# Fitting a minibinder to the sheet edge of a DUF3168 protein

The edge of a beta sheet poses an awkward chemical problem. Its exposed backbone groups can already hydrogen-bond with water, so a partner must replace those bonds while accommodating the greasy and charged side chains nearby. Here the edge belonged to a DUF3168 domain-containing protein.

Target sequence: MKNLRPVILQAFESNQELVSILGGKRFYYQKAKNAEELPRITFFELNNVPDSFADDEEIASEITFQIDIWSKNSTTVIHTKVNEIMKTIGFSRYAVADLYEDDTKIFHYAMRFRKLEEEV

Starting minibinder, 71 residues: NIPIIYLTMEFPEDARAFYEVFLGWFRNEQARLGMEIETDVEVDDEGDIWNVIRVKAPESALPEIRALRRQ

Predicted starting complex, target first:
Amino acid sequence: MKNLRPVILQAFESNQELVSILGGKRFYYQKAKNAEELPRITFFELNNVPDSFADDEEIASEITFQIDIWSKNSTTVIHTKVNEIMKTIGFSRYAVADLYEDDTKIFHYAMRFRKLEEEV
Amino acid sequence: NIPIIYLTMEFPEDARAFYEVFLGWFRNEQARLGMEIETDVEVDDEGDIWNVIRVKAPESALPEIRALRRQ
């Protein structure tokens, strides 16, 4: 199994624009310790991808990650940059979800990326 | 005045199967969760076509909406 966590983390942390937009290296695998740290980014690998075997033949060499962004403001600048970075490391975005909670005024942008690896 | 959540989900054409599955999940729960569901088609900066699901729901539906999105 390839471990792409370090690849993604390094791509985020080495991007000066993204780090500046976030106000620091606010990237966490799985979950952040401080839910009030805004903006922040978490990412995790999806092991239970919905029914790839049943409907589509994108399995076996496909690696998928979800990137979540939380912010008090619009996530547009952040998620545009994240998409650019993920493309440079060979991921294609296949789903996004933009959630806004009127009560808390928090934007939550979720992105799902997949990388099709060539068989060797 | 019940607080509202707004959810937009987008799927490119080569992920249409995911789009159809998510749309079906949300429509199956629509009446129970009090959701308003709309669909659309958008084009991104690279000219790729995306299928869009827009959901408005009462905040009380948030835990179940998060569960639907994470499945």
């Amino acid at each position: 199994m390839k471990n792409l966590r370090p690849v993604i983390l390094q791509a985020f942390e080495s991007n000066q624009e993204l780090v500046s937009i976030l106000g620091g290296k606010r990237f966490y695998y799985q979950k952040a310790k401080n839910a009030e740290e805004l903006p922040r980014i978490t990412f995790f690998e999806l092991n239970n991808v919905p029914d790839s075997f049943a409907d589509d033949e994108e399995i076996a060499s496909e690696i998928t990650f979800q990137i979540d962004i939380w912010s008090k403001n619009s996530t547009t600048v952040i998620h545009t940059k994240v998409n650019e970075i993920m493309k440079t490391i060979g991921f294609s975005r296949y789903a996004v979800a933009d959630l806004y909670e009127d009560d808390t005024k928090i934007f939550h942008y979720a992105m799902r990326f997949r990388k099709l690896e060539e068989e060797v | 005045n019940i607080p509202i959540i707004y959810l937009t989900m987008e799927f490119p054409e080569d992920a249409r199967a995911f789009y159809e599955v998510f749309l079906g999940w949300f429509r199956n729960e629509q009446a129970r969760l009090g959701m308003e569901i709309e669909t659309d088609v958008e084009v991104d900066d690279e000219g790729d076509i995306w299928n869009v699901i827009r959901v408005k729901a009462p905040e009380s539906a948030l835990p179940e909406i998060r569960a639907l999105r994470r499945q």

The binder's first strand paired with the target's edge from Val96 to Asp102, and its second helix lay across the adjoining sheet face. All structures and outcomes here were computed, and none was confirmed by experiment. Each candidate was made from, and compared with, the best design so far, called the template. Residues belong to the binder unless marked as the target's.

1. Arg69Leu changed a second-helix residue that rested on target Ala97 and hydrogen-bonded through its backbone to target Arg112. Predicted binding improved greatly, and this became the template. Leucine kept both contacts and added a backbone bond to target Gln66, while Gln71 gained one to target Arg112, although some packing elsewhere was lost. A compact, uncharged side chain probably suited the nonpolar patch beside the target's arginine.

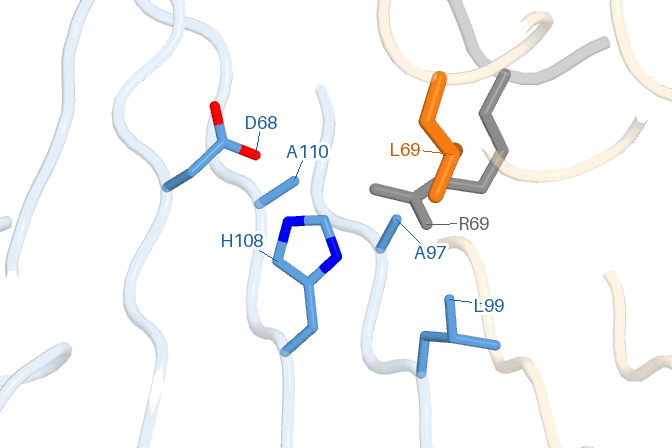
Arg69Leu near target Ala97, Leu99 and Ala110, with the old side chain gray, the new one orange and target residues blue. These views use one predicted model apiece and draw its polar contacts as dashes; the text goes by what most predictions agree on, which may be fewer bonds.

2. Leu7Met, Trp50Tyr and Leu69Asn came together. Leu7 had touched target Ala97 and Leu99, Trp50 had grazed target Arg93, and Leu69 had covered target Ala97. The modelled interface deteriorated severely, leaving no reliable binding pose. Polarity at position 69 was a plausible cause, though not an isolated one.

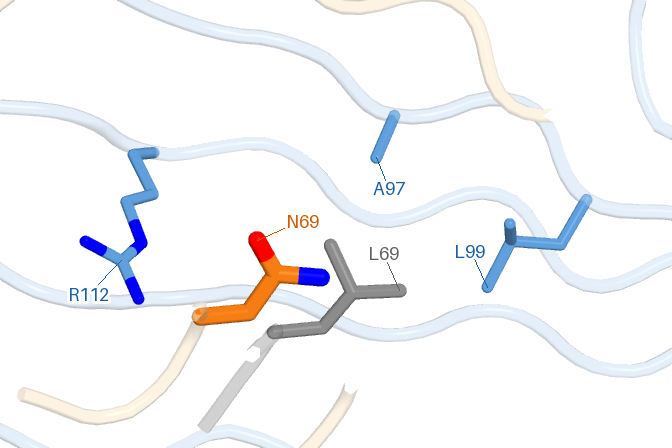
Leu69Asn with target Ala97, Leu99 and Arg112.

3. Arg66Asp reversed a helix charge that had formed a salt bridge with target Glu101. Predicted binding was essentially unchanged, and the template stayed. Aspartate only brushed target Leu99, suggesting that the bridge, and arginine's packing against target Trp70, contributed little.

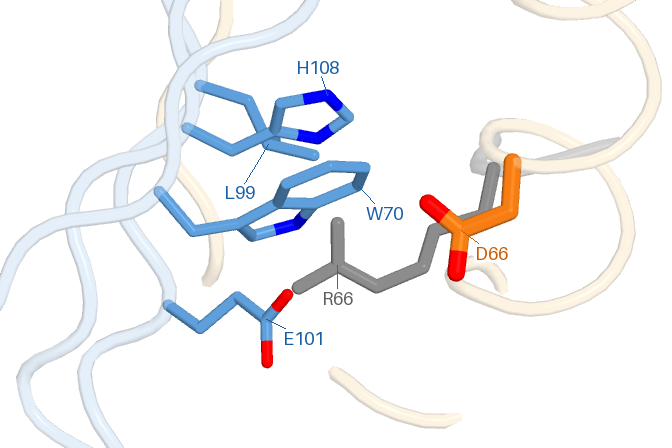
Arg66Asp with target Trp70, Leu99 and Glu101.

4. Asp14Gln, Leu62Tyr and Leu69Tyr replaced a salt-bridge partner of target Arg114 and two leucines lying against target Glu101 and Ala97. The set was predicted to destabilize the complex greatly, and the binder could not be placed with confidence. Two aromatic rings may have crowded the helix face, though the lost charge could also have mattered.

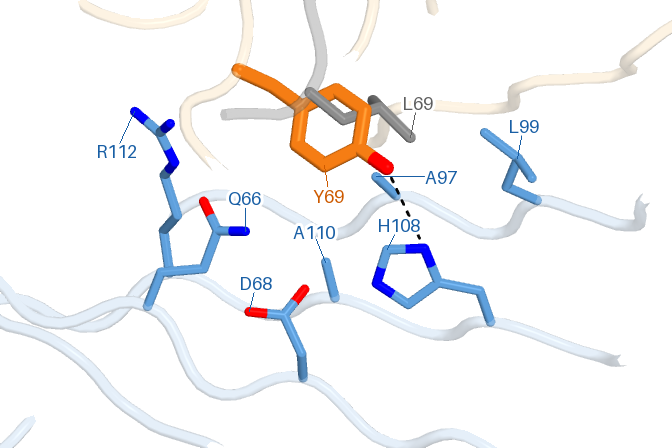
Leu69Tyr with target Gln66, Ala97, Leu99 and Arg112.

5. Pro12Leu altered the end of the first strand, where proline leaned on target Tyr94. The candidate was predicted to bind more tightly and became the template. Leucine kept that packing and added a backbone hydrogen bond to the same tyrosine, which Trp50 now also touched. Proline lacks an amide hydrogen, so replacing it probably let the strand pairing extend.

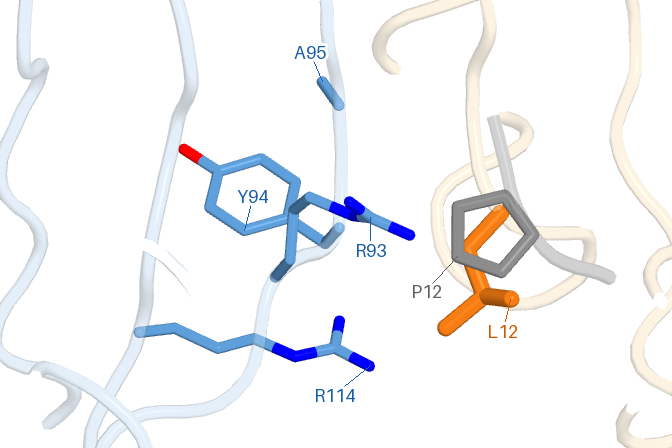
Pro12Leu with target Arg93, Tyr94 and Ala95.

6. Ile5Phe, Leu68Val and Arg70Glu were combined. Ile5 had contacted target Leu99 and Glu101, Leu68 had skimmed target Arg112, and Arg70 had hydrogen-bonded to target Gln30 while lying against target Phe44. Predicted binding was reduced. Of these target contacts, only Leu99 and Phe44 remained. The missing hydrogen bond may have contributed, but the three effects could not be separated.

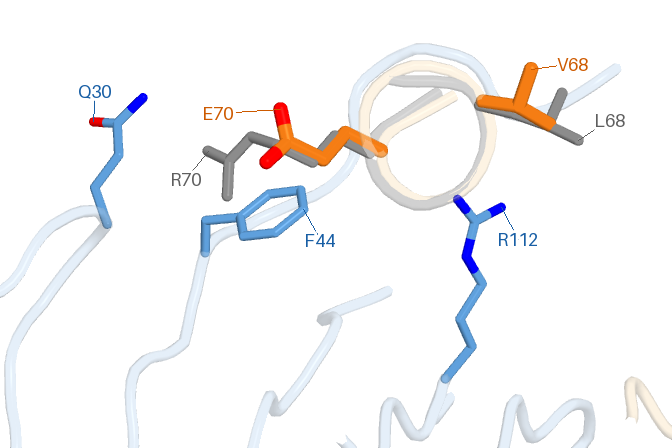
Arg70Glu and Leu68Val with target Gln30, Phe44 and Arg112.

7. Ala15Gln, Leu62His and Arg70Leu changed residues that met target Tyr94, Glu101 and Phe44, respectively. This candidate was predicted to bind more weakly. The first two positions kept their partners, but Leu70 moved to target His108, and the bonds from Arg66 to target Glu101 and Leu69 to target Arg112 disappeared. The helix may have settled less favorably.

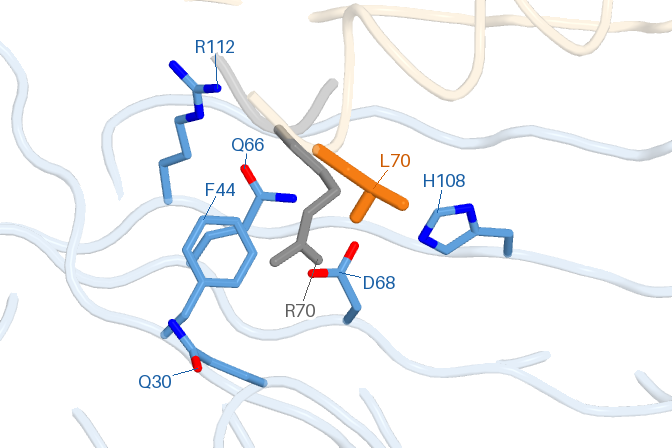
Arg70Leu with target Gln30, Phe44 and His108.

8. Thr8Ala, Trp50Tyr and Glu59Lys affected a backbone partner of target Asp98, a ring against target Arg93 and Tyr94, and an acid near target Glu101 and Asp103. Together they were predicted to be tolerated, without displacing the template. Ala8 kept the backbone bond, Tyr50 lost most of the packing, and Lys59 formed salt bridges with both nearby acids. Either gains offset losses or these contacts mattered little.

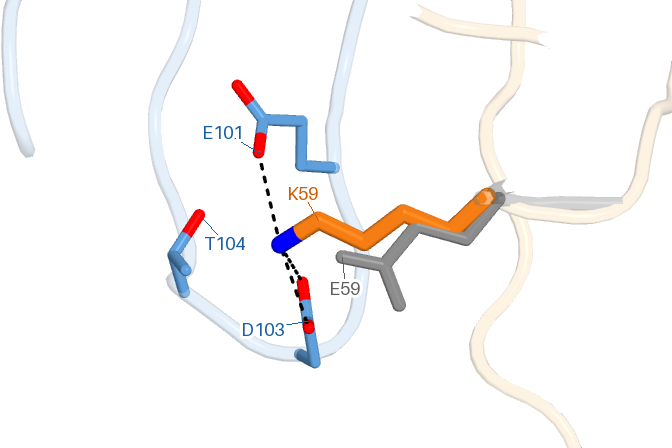
Glu59Lys with target Glu101 and Asp103.

9. Ile5Val shortened a strand side chain that touched target Leu99 and Glu101. The modelled interface fared about the same, so isoleucine stayed. Valine still reached target Leu99, and the extra carbon was apparently dispensable.

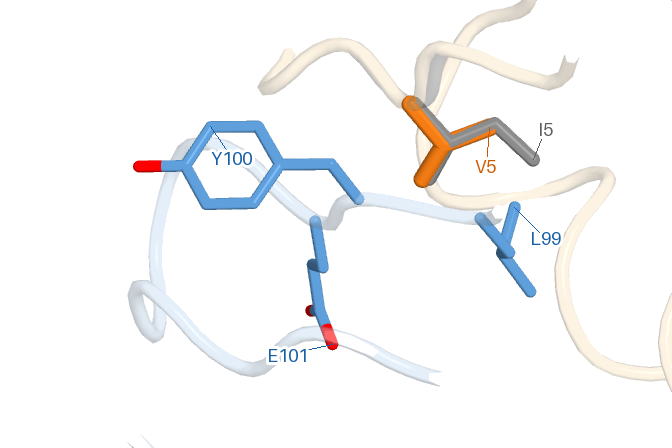
Ile5Val with target Leu99, Tyr100 and Glu101.

10. Ile4Tyr put a ring on the residue whose backbone paired with target Asp102. Predicted binding held level, and the replacement was not kept. Tyrosine preserved the backbone bond but found no new partner, which probably explained its neutrality.

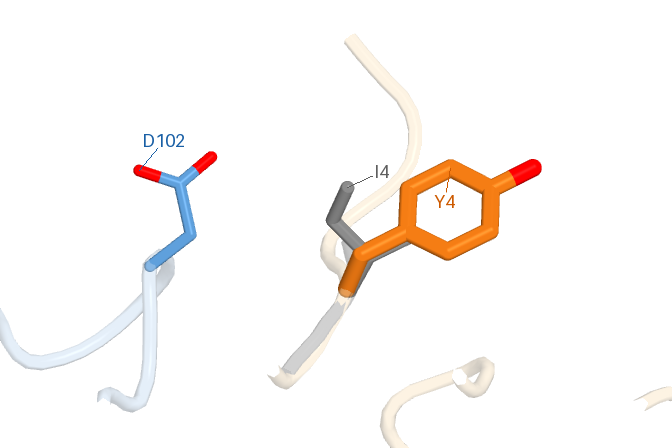
Ile4Tyr with target Asp102.

11. Leu7Asn, Glu10Val and Arg70Ile replaced residues resting on target Leu99, Val96 and Phe44, respectively. The combination was predicted to be highly damaging. Both strand positions kept their contacts, but Ile70 shifted to target Trp70 and His108, and Leu69 lost its bond to target Arg112. A more polar strand and a disturbed helix end may both have hurt.

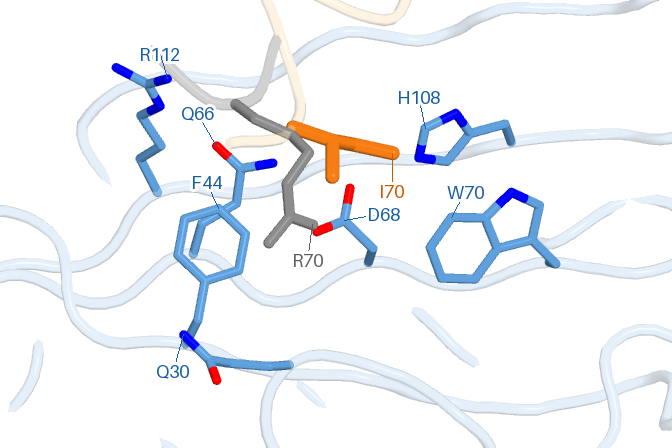
Arg70Ile with target Gln30, Phe44, Trp70 and His108.

12. Leu7Asn alone changed the side chain lying against target Leu99. It was predicted to destabilize the complex, though less than the preceding trio. Asparagine still touched the same residue, so the contacts did not explain the decline. A polar amide was presumably a poor match for a hydrocarbon neighbor.

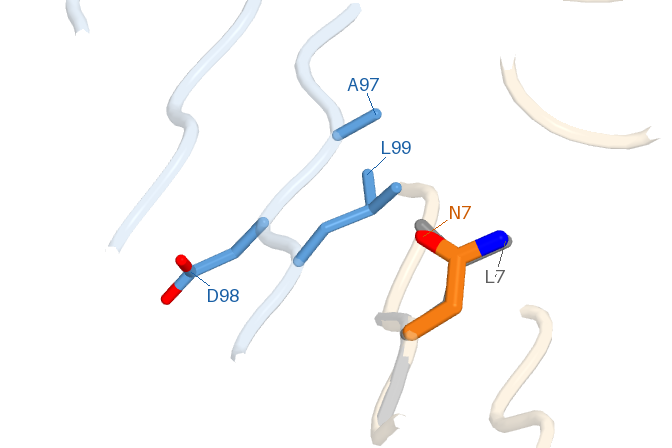
Leu7Asn with target Ala97, Asp98 and Leu99.

13. Ala15Leu and Phe18Trp enlarged two residues touching target Tyr94, while Leu69Arg restored arginine over target Ala97. Predicted binding fell sharply, and no dependable arrangement emerged. This agreed with the earlier preference for Leu69, although crowding around the target's tyrosine could have added to the loss.

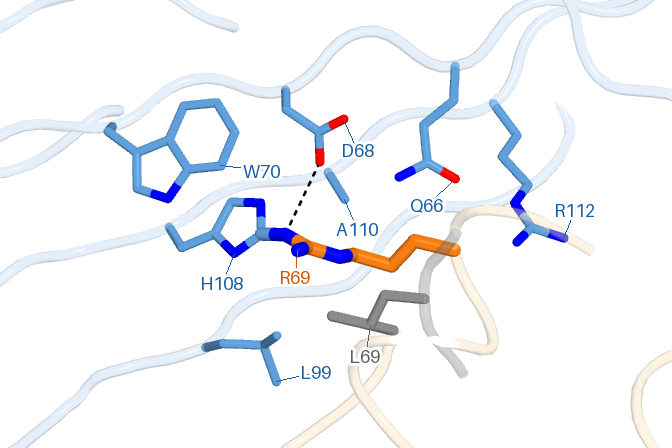
Leu69Arg with target Gln66, Leu99 and Arg112.

14. Arg66Ala trimmed away the salt-bridge partner of target Glu101. The replacement was predicted to be tolerated but was not adopted. Alanine made no lasting target contact, a second indication that this bridge was optional.

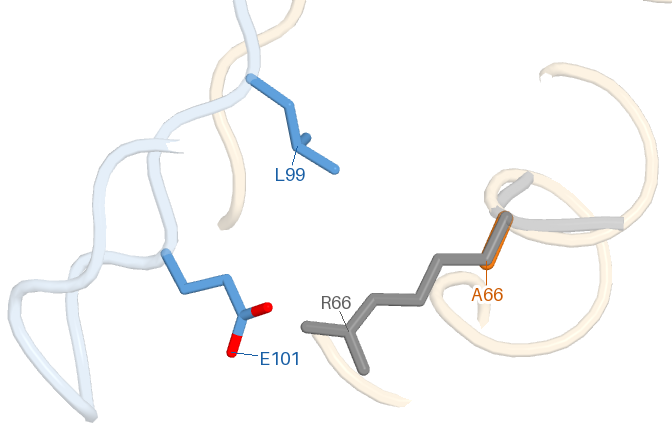
Arg66Ala with target Leu99 and Glu101.

15. Leu62Val, Arg66Ser and Leu69Asp changed two helix contacts with target Glu101 and one with target Ala97. The modelled interface deteriorated badly, and the binder's position became uncertain. Since position 66 had accepted other residues, a charge on the nonpolar patch at 69 was the likelier cause, with Val62 also possible.

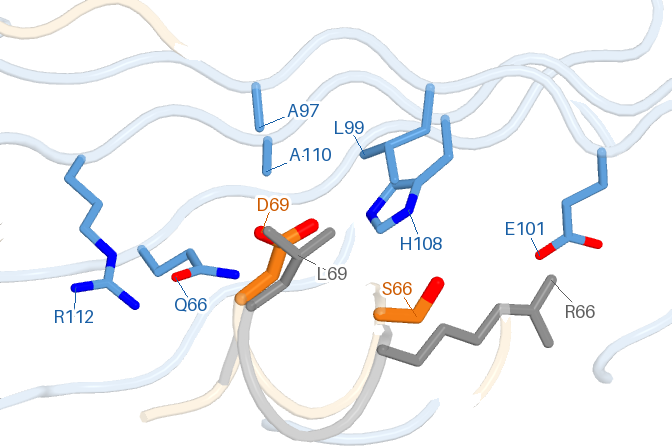
Leu69Asp and Arg66Ser with target Ala97, Glu101 and Arg112.

16. Ile4Tyr, Met9Ala and Glu59Ser altered neighbors of target Asp102, Ala97 and Asp103, respectively. Predicted binding was about the same, and the template stood. Tyr4 kept the backbone bond, while Ala9 and Ser59 made only glancing contacts. Leu7 reached target Ala97, perhaps compensating for the missing methionine.

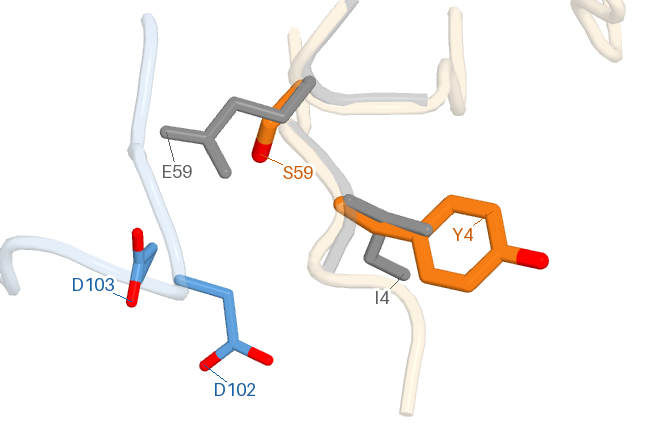
Ile4Tyr and Glu59Ser with target Asp102 and Asp103.

17. Ile4Arg, Glu10Tyr and Phe18Leu changed the backbone partners of target Asp102 and Val96, plus a first-helix ring against target Tyr94. The set was predicted to stabilize the complex and became the template. Arg4 added salt bridges to target Asp102 and Asp103, Tyr10 kept glutamate's contacts, and Leu18 only grazed the target. Charge pairing with the acidic loop was an appealing explanation, but no candidate isolated it.

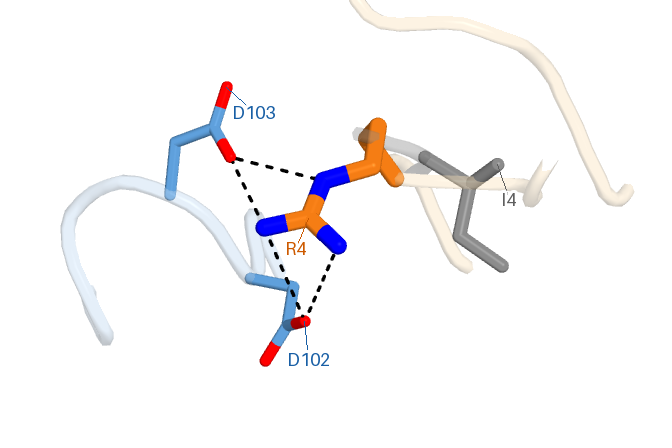
Ile4Arg with target Asp102 and Asp103.

18. Arg4Tyr, Leu7Tyr and Phe22Gly replaced that bridging arginine, a leucine on target Ala97 and Leu99, and a ring just reaching target Arg112. The candidate was predicted to bind far more weakly. Tyr7 kept its partners, but the position 4 salt bridges vanished and Leu69 lost target Ala97 and Arg112. Glycine may also have loosened the first helix and the binder's core.

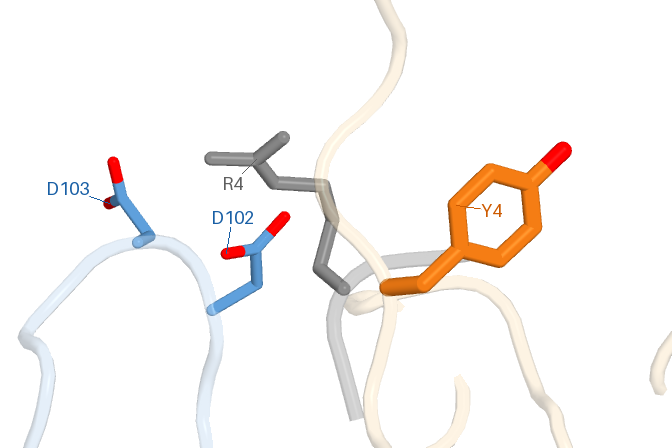
Arg4Tyr with target Asp102 and Asp103.

19. Met9Leu exchanged one nonpolar side chain for another over target Ala97. Predicted binding was effectively unchanged, so methionine stayed. Leucine made the same contact, consistent with an undemanding position.

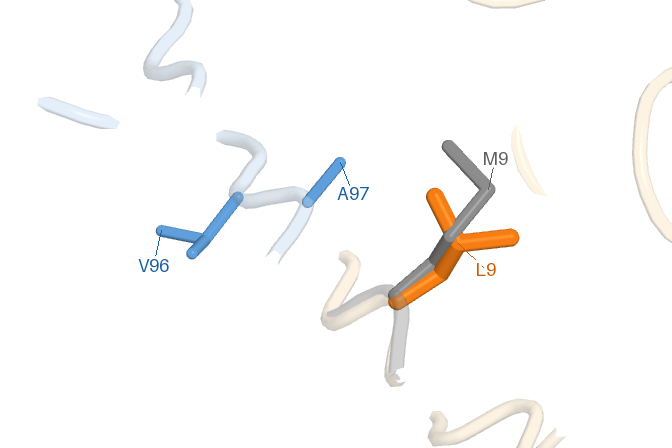
Met9Leu with target Val96 and Ala97.

The best design overall was candidate 17, carrying Ile4Arg, Glu10Tyr, Pro12Leu, Phe18Leu and Arg69Leu. It had a confidently modelled interface and was predicted to bind far more tightly than the start.

Final sequence: NIPRIYLTMYFLEDARALYEVFLGWFRNEQARLGMEIETDVEVDDEGDIWNVIRVKAPESALPEIRALLRQ

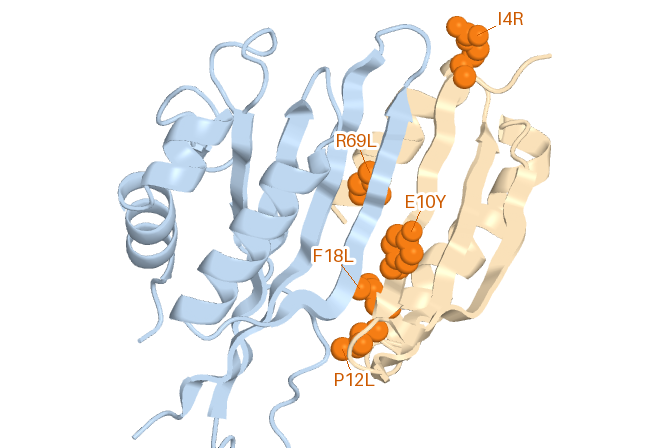
The final complex, with the target pale blue, the binder pale orange and side chains that differ from the start as orange spheres.

For this target, the predictions favored a strand whose positions 4, 6, 8, 10 and 12 paired with the target backbone from Asp102 to Tyr94, with a hydrogen-bond-donating backbone at 12. They favored leucine at 7 and 69, over the target's Ala97 and Leu99 patch. Arginine at 4, facing the target's acidic loop, and at 70, against target Phe44, also looked useful, though only on evidence from combined replacements. Positions 9 and 66 were forgiving.

The predictions argued against proline at 12, a polar amide at 7 and arginine at 69. Other polar or bulky residues at 69, replacements of Leu62 or Arg70, and glycine at 22 appeared only in combinations with reduced predicted binding, which made them choices to treat with caution.